Designing a minibinder against y4bC/y4pJ

The target is y4bC/y4pJ, an uncharacterized protein from Sinorhizobium fredii. Its site is largely helical, with some loops, and mixes aromatic and aliphatic patches with polar and charged side chains.

Target sequence: MPNETKRERLRELGALNARPEAVRAPWFRESTFFDPLDLVQVKYEMLRHVQEDGVNKADAAALFGLSRPTYYQAEAAFERDGIAGLLPRTRGPKSAHKLTDEVMQLIEQNQHAGAPLQARSLAELLHSTLGISVHPRSIERAIARKKKR

Starting binder, 84 residues: SLMSLLMRFLIKHAGAKDPGSKMLIFFVPVLFLHVLLTREEGKEGVKLSEETVEEIKKYLRKAFPKQKKEVKEVIEVLEEAQRE

A model of the two together, with the target as the first chain:
């Protein structure tokens, strides 16, 4: 049941890997978390493997069932937009609004996390991580609403 | 819930100009996405199995050996979520 739901959601995001069997990285085999169907995970791990483990880029691309051109595209997109750069831009407006609403609710519930909140920095982080566009003033208003309650 | 704890972590680190690992900070959004992709519709939280949590903890320690402090913070988030 959950795997069917995840596969459909990955397809809706355009992040469903058409060649999961080509992912050869050992920690993707028999994993309860790492999923060769999930292109975001696959691309993130490809980039991390180069940056943290020092593997050359061609070897990392091959290990994750991707090409060198795909590696460079992902690297540039990740540098520019973080995790959001690993998501295709074909997401529907309904998905973007629902995710944005949910994230704003979580911010409202958790703004007492113990560090000074900078709305601009958080808006930038949310864009680079989840691909959502939230104006810093919307974050400030969400914080203000909780304070009045 | 795991989602709330992950968001608290992101909020805590949003204003930091820490020279720490960029890749580790972005693993948290990867985990956040996993929860969003796998949870049942209408459910607020997803509780990762103990097997999955242990797998992630082992992965983090191996994947980011130079950022032990930040890895400990993420592991604490996972462990706190299990207690909820």
């Amino acid at each position: 049941m959950p795997n069917e739901t995840k596969r459909e959601r990955l397809r809706e995001l355009g992040a469903l890997n058409a060649r999961p069997e080509a992912v050869r990285a050992p920690w993707f085999r028999e994993s309860t978390f790492f999923d060769p169907l999930d292109l975001v995970q696959v691309k993130y791990e490809m980039l991390r493997h180069v940056q943290e483990d020092g593997v050359n880029k061609a070897d990392a691309a091959a290990l994750f069932g991707l090409s060198r051109p795909t590696y460079y595209q992902a690297e540039a997109a990740f540098e520019r937009d973080g995790i959001a750069g690993l998501l295709p831009r074909t997401r529907g407006p309904k998905s973007a609004h629902k995710l944005t609403d949910e994230v704003m609710q979580l911010i409202e519930q958790n703004q007492h996390a113990g560090a000074p909140l900078q709305a601009r920095s958080l808006a930038e982080l949310l864009h680079s991580t989840l691909g959502i566009s939230v104006h810093p003033r919307s974050i400030e208003r969400a914080i203000a609403r909780k304070k009045k309650r | 819930s795991l989602m709330s704890l992950l968001m608290r972590f992101l909020i805590k680190h949003a204003g930091a100009k820490d020279p720490g690992s960029k890749m580790l900070i972005f693993f948290v959004p990867v985990l956040f996405l996993h929860v969003l992709l796998t949870r049942e519709e209408g459910k607020e939280g997803v509780k990762l199995s103990e097997e999955t949590v242990e797998e992630i903890k082992k992965y983090l320690r191996k994947a980011f050996p130079k950022q032990k402090k930040e890895v400990k913070e993420v592991i604490e988030v996972l462990e706190e979520a299990q207690r909820e």

Nothing here rests on measurement; every structure and outcome is predicted. Each candidate is made from and compared with the working design, the best so far, which is initially the starting binder.

Q: Before K12V/V30Y goes on the order sheet, is it predicted to hurt binding?

A: Yes, predicted binding suffers, and both mutations are dropped. In binder helix 2, V30 rests against target Y44 and I83. Tyrosine instead reaches target F33 and V40 and hydrogen-bonds to D38 and Q41. Binder position 12, in helix 1, goes from no steady contact to grazing target A113 and G114. The ring may be too bulky for valine's place, but neither mutation is tested alone.

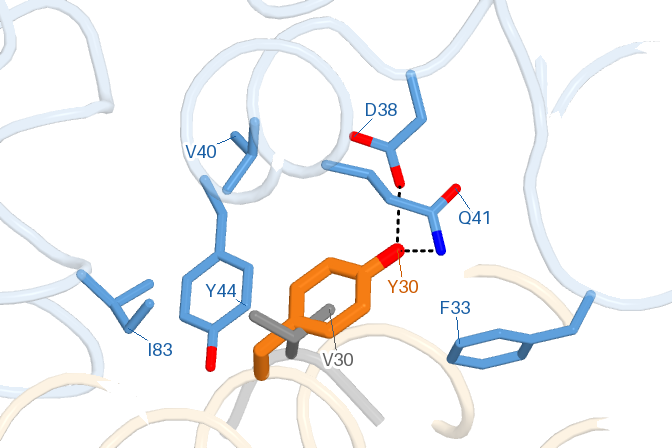
V30Y near target F33, D38, Q41, Y44 and I83, with the old side chain gray, the new one orange and target residues blue. These views use one predicted model apiece and draw its polar contacts as dashes; some don't hold up in repeat predictions, and the text doesn't count them.

Q: Is the binder expected to be worse after H34Y than the working design is?

A: No, it is predicted to bind about the same, so the working design stands. Either ring at this helix 2 position lies against target F33. Tyrosine adds a hydrogen bond to the backbone of target T32, without evident benefit.

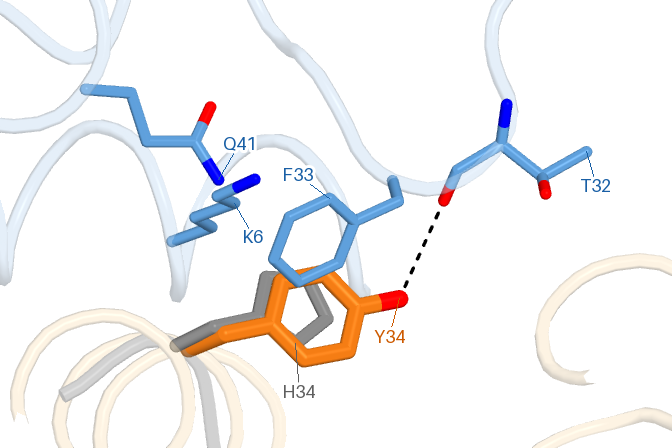
H34Y beside target K6, T32, F33 and Q41.

Q: Is the K12M candidate predicted to bind more tightly than the working design?

A: No, modelled binding is essentially unchanged, and K12 stays. Neither lysine nor methionine makes steady target contact from this helix 1 position, which probably explains why losing the charge matters little.

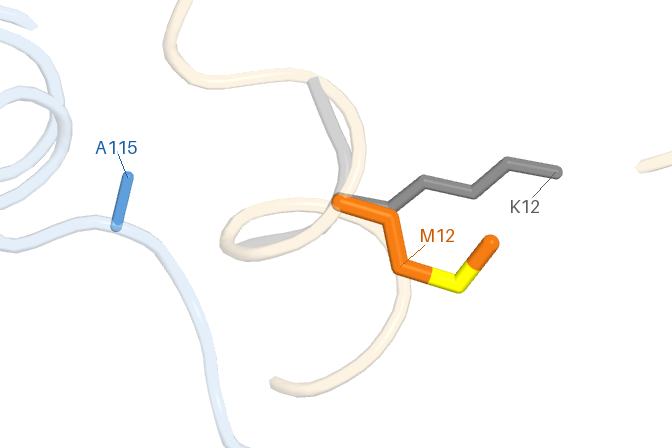
K12M shown with target A115.

Q: How does H34Q/E51Y change predicted binding?

A: It leaves predicted binding as is, and neither mutation is kept. Glutamine in binder helix 2 retains the contact with target F33 and adds a hydrogen bond to target K6. In helix 3, tyrosine leans on target T32 as glutamate does. Both positions keep their partners, consistent with the even result.

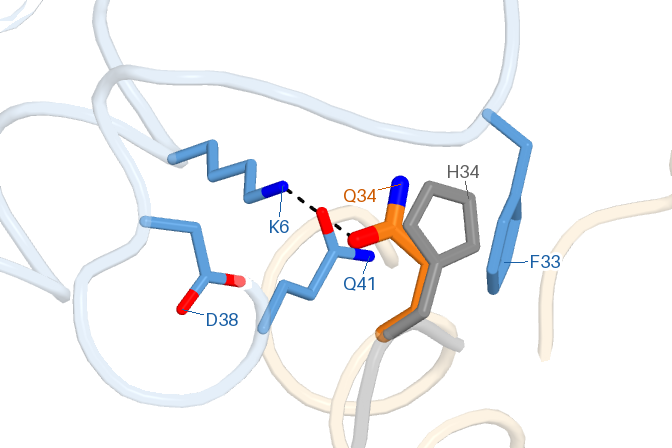
H34Q among target K6, F33, D38 and Q41.

Q: Before ordering R8L, should we expect it to hurt binding?

A: No, it is computed to be essentially neutral, and R8 stays. Arginine and leucine both meet target N110 from binder helix 1, suggesting that this contact needs no positive charge.

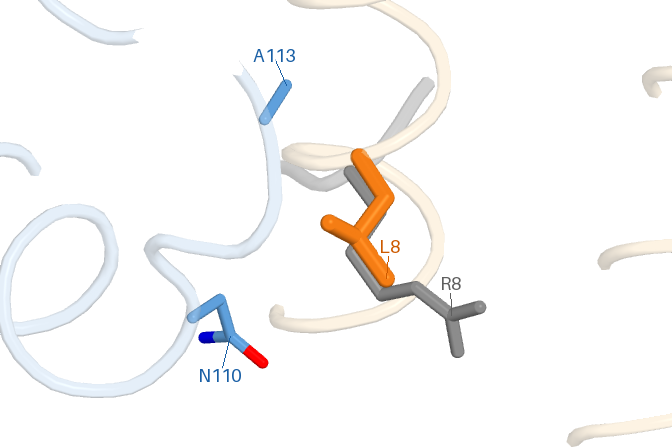
R8L with target N110 and A113.

Q: Does F26A/H34Y make a worse predicted binder than the working design?

A: No, it is predicted to bind slightly better and becomes the working design. In binder helix 2, F26 touches target F78, G82, S128 and T129, whereas alanine sits against F78 and I83. Binder Y34 keeps histidine's contact with target F33 and again bonds to the T32 backbone. Since H34Y alone is neutral, the gain probably comes from F26A or the pairing. A methyl group may fit here more easily than a ring.

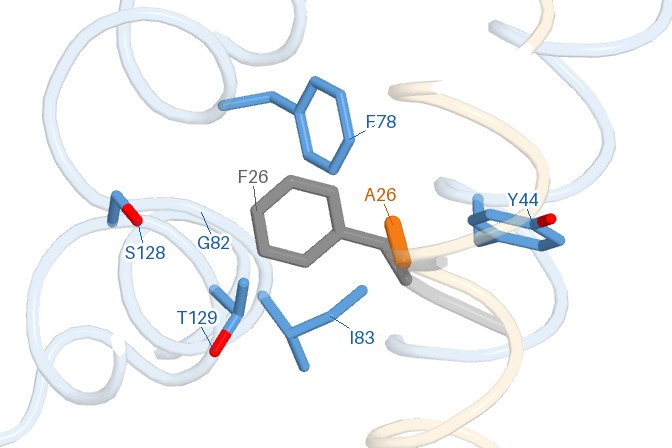
F26A amid target Y44, F78, G82, I83, S128 and T129.

Q: Does I11L tighten modelled binding to the target?

A: No, modelled binding is essentially the same, so I11 remains. In binder helix 1, isoleucine touches target L117, while leucine meets L122 and L125. This looks like an even trade between hydrophobic contacts.

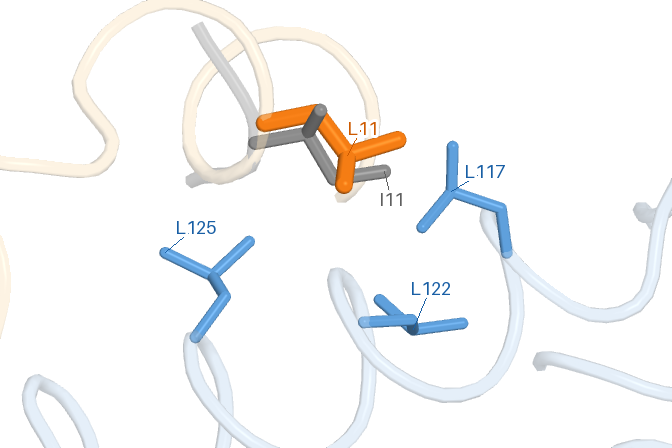
I11L alongside target L117, L122 and L125.

Q: What does P29Q do to predicted binding?

A: It boosts predicted binding and joins the working design. Proline in binder helix 2 lies against target I83, T129 and L130. Glutamine keeps the I83 and T129 contacts and hydrogen-bonds to target S128 and T129. Its amide plausibly suits these hydroxyl-bearing residues, and removing proline may also steady the helix.

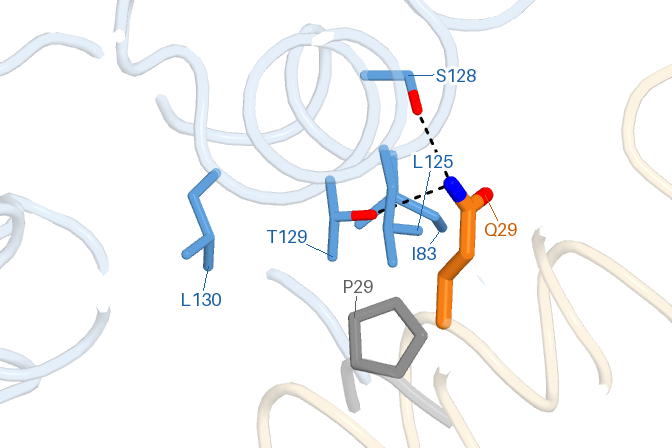
P29Q with target I83, L125, S128, T129 and L130.

Q: If R39K goes on the order sheet, is binding expected to suffer?

A: No, the prediction is essentially neutral, and R39 stays. Lysine in this binder loop preserves the backbone hydrogen bond to target R9 and the contact with L106, but loses the salt bridge to target E102. That bridge appears dispensable.

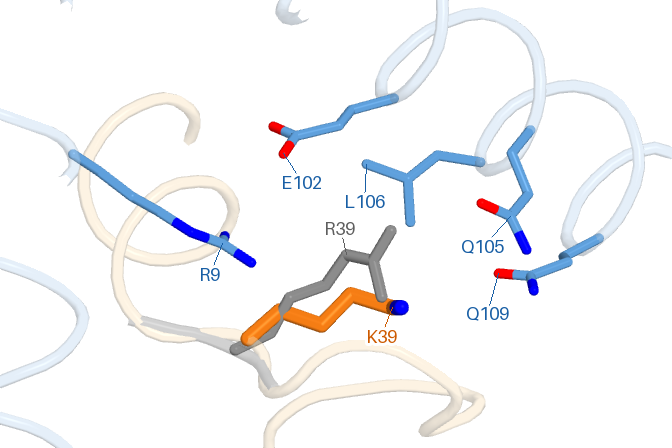
R39K near target R9, E102 and L106.

Q: Is predicted binding worse after S4I?

A: No, it is predicted to be about the same, and S4 stays. Serine in binder helix 1 only brushes target N110, while isoleucine settles against it. The hydrogen bond from binder S1 to that asparagine disappears, perhaps offsetting the closer fit.

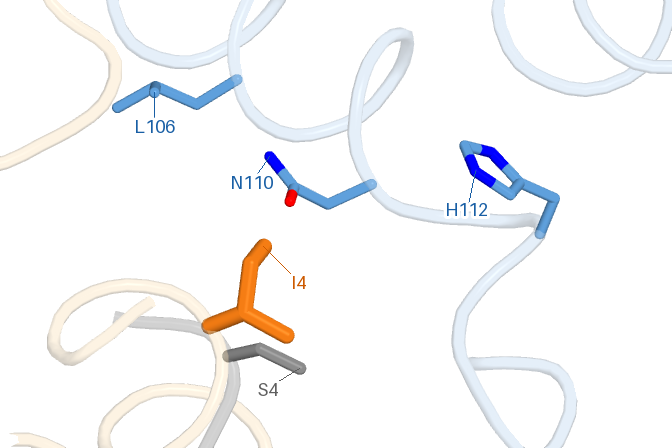
S4I beside target L106, N110 and H112.

Q: Is R39K/A63S expected to hold the target more tightly than the working design?

A: No, computed binding is essentially unchanged, and the pair is set aside. The loop lysine again keeps target R9 and L106 as partners and gives up E102. In binder helix 3, serine touches target R48 just as alanine does, and its hydroxyl finds no hydrogen bond to the target.

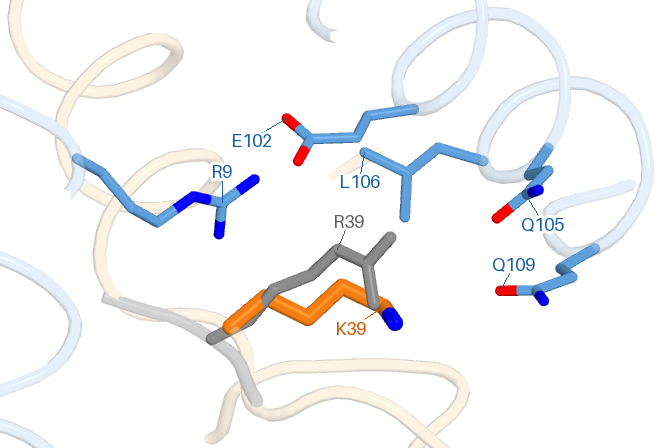
R39K, from R39K/A63S, near target R9, E102 and L106.

Q: Briefly, how does E44K alter modelled binding?

A: It slightly boosts modelled binding and is carried forward. Both side chains in this binder loop lie against target Q109, but with lysine the backbone also hydrogen-bonds to target N110. A small shift of the loop may be responsible; no new salt bridge appears to explain a benefit from reversing the charge.

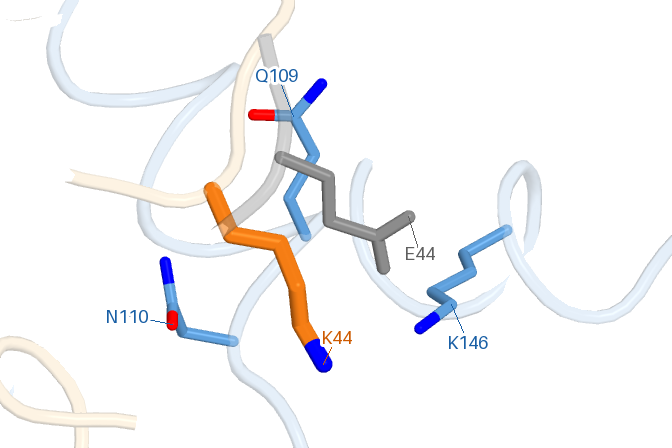
E44K with target Q109, N110 and K146.

Q: Before Q29E is ordered, is it predicted to harm binding?

A: No, its predicted effect is essentially neutral, and Q29 remains. Glutamate in binder helix 2 keeps the contacts with target I83 and T129 and the hydrogen bond to T129, losing the bond to S128. The advantage over proline therefore seems not to depend on target S128 or on an amide.

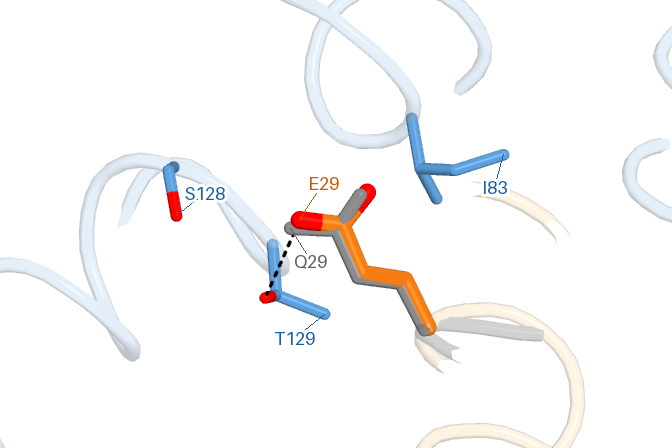
Q29E beside target I83, S128 and T129.

Q: Is the R39S candidate a worse binder in the predictions?

A: Yes, it is predicted to bind slightly worse and is dropped. The binder loop keeps its backbone bond to target R9, but serine loses the contact with target L106. Binder I11 also parts from target L117, L122 and L125. Since lysine is tolerated, a long side chain, perhaps helped by positive charge, seems useful here.

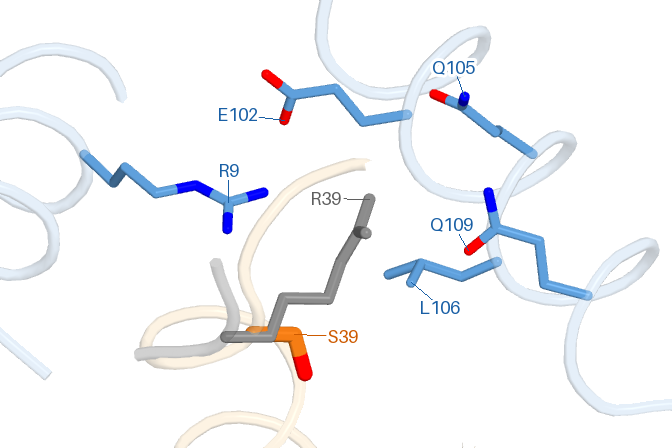
R39S near target R9, E102 and L106.

Q: Does Y34W give tighter predicted binding than the working design?

A: No, predicted binding is essentially unchanged, and Y34 stays. Tryptophan, like tyrosine, rests on target F33 from binder helix 2. The larger ring finds no additional partner, consistent with a tolerant position.

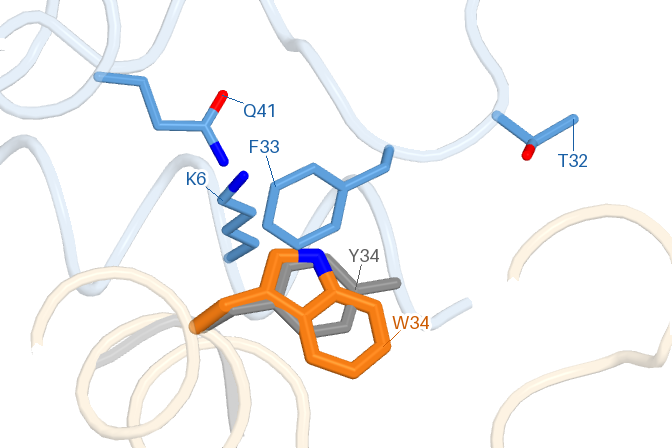
Y34W with target K6, T32, F33 and Q41.

Q: How does F32M affect computed binding?

A: It leaves computed binding as is, so F32 is retained. Phenylalanine in binder helix 2 spans target L125, T129 and L130, while methionine keeps only L125. Both are hydrophobic, but the contacts do not clearly explain why the smaller footprint costs nothing.

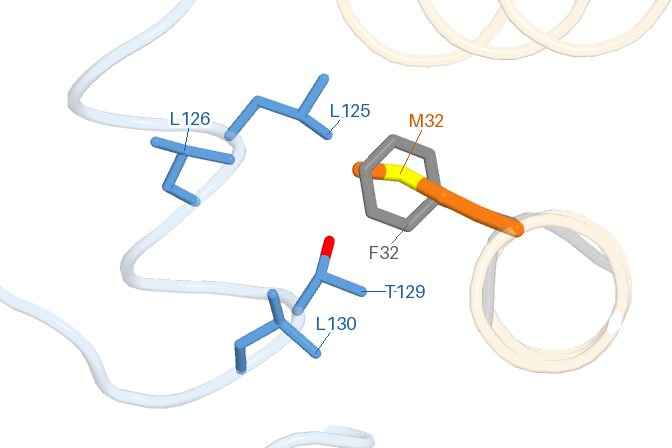
F32M among target L125, L126, T129 and L130.

The best design overall carries F26A/P29Q/H34Y/E44K. It is predicted to bind far better than the starting binder, and its interface is modelled with confidence.

Final sequence: SLMSLLMRFLIKHAGAKDPGSKMLIAFVQVLFLYVLLTREEGKKGVKLSEETVEEIKKYLRKAFPKQKKEVKEVIEVLEEAQRE

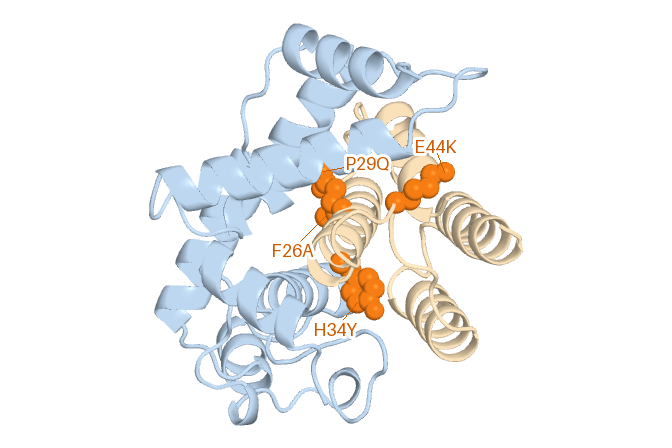
The final complex, with the target pale blue, the binder pale orange and side chains that differ from the start as orange spheres.

The predictions favor a largely hydrophobic helix 2 at the center of the interface. Binder M23, A26, F27, V30 and L31 cover the target surface formed by F33, Y44, F78 and I83, while binder F32, L33 and L36 gather around target L130. In helix 1, binder M7, L10 and I11 meet the target's patch of L117, L122 and L125. Helix 3 supplies hydrogen bonds, from binder T52 and E55 to target T32 and from binder Y59 to target E45 and R48. Most of these positions are never mutated, so their importance is inferred from modelled contacts.

Among the mutated binder positions, the clearest predicted preference is at 29, for glutamine or glutamate able to hydrogen-bond to target T129. Slighter preferences are for a small residue at 26, tested only alongside Y34, for lysine at 44, and for a long, basic side chain at 39. Position 34 accepts several rings or glutamine against target F33. The predictions argue against proline at 29, serine at 39 and the K12V/V30Y pair, in which bulk at 30 is the likelier but unproven cause. Extra hydrophobicity at 4, 8 or 12 brings no predicted gain.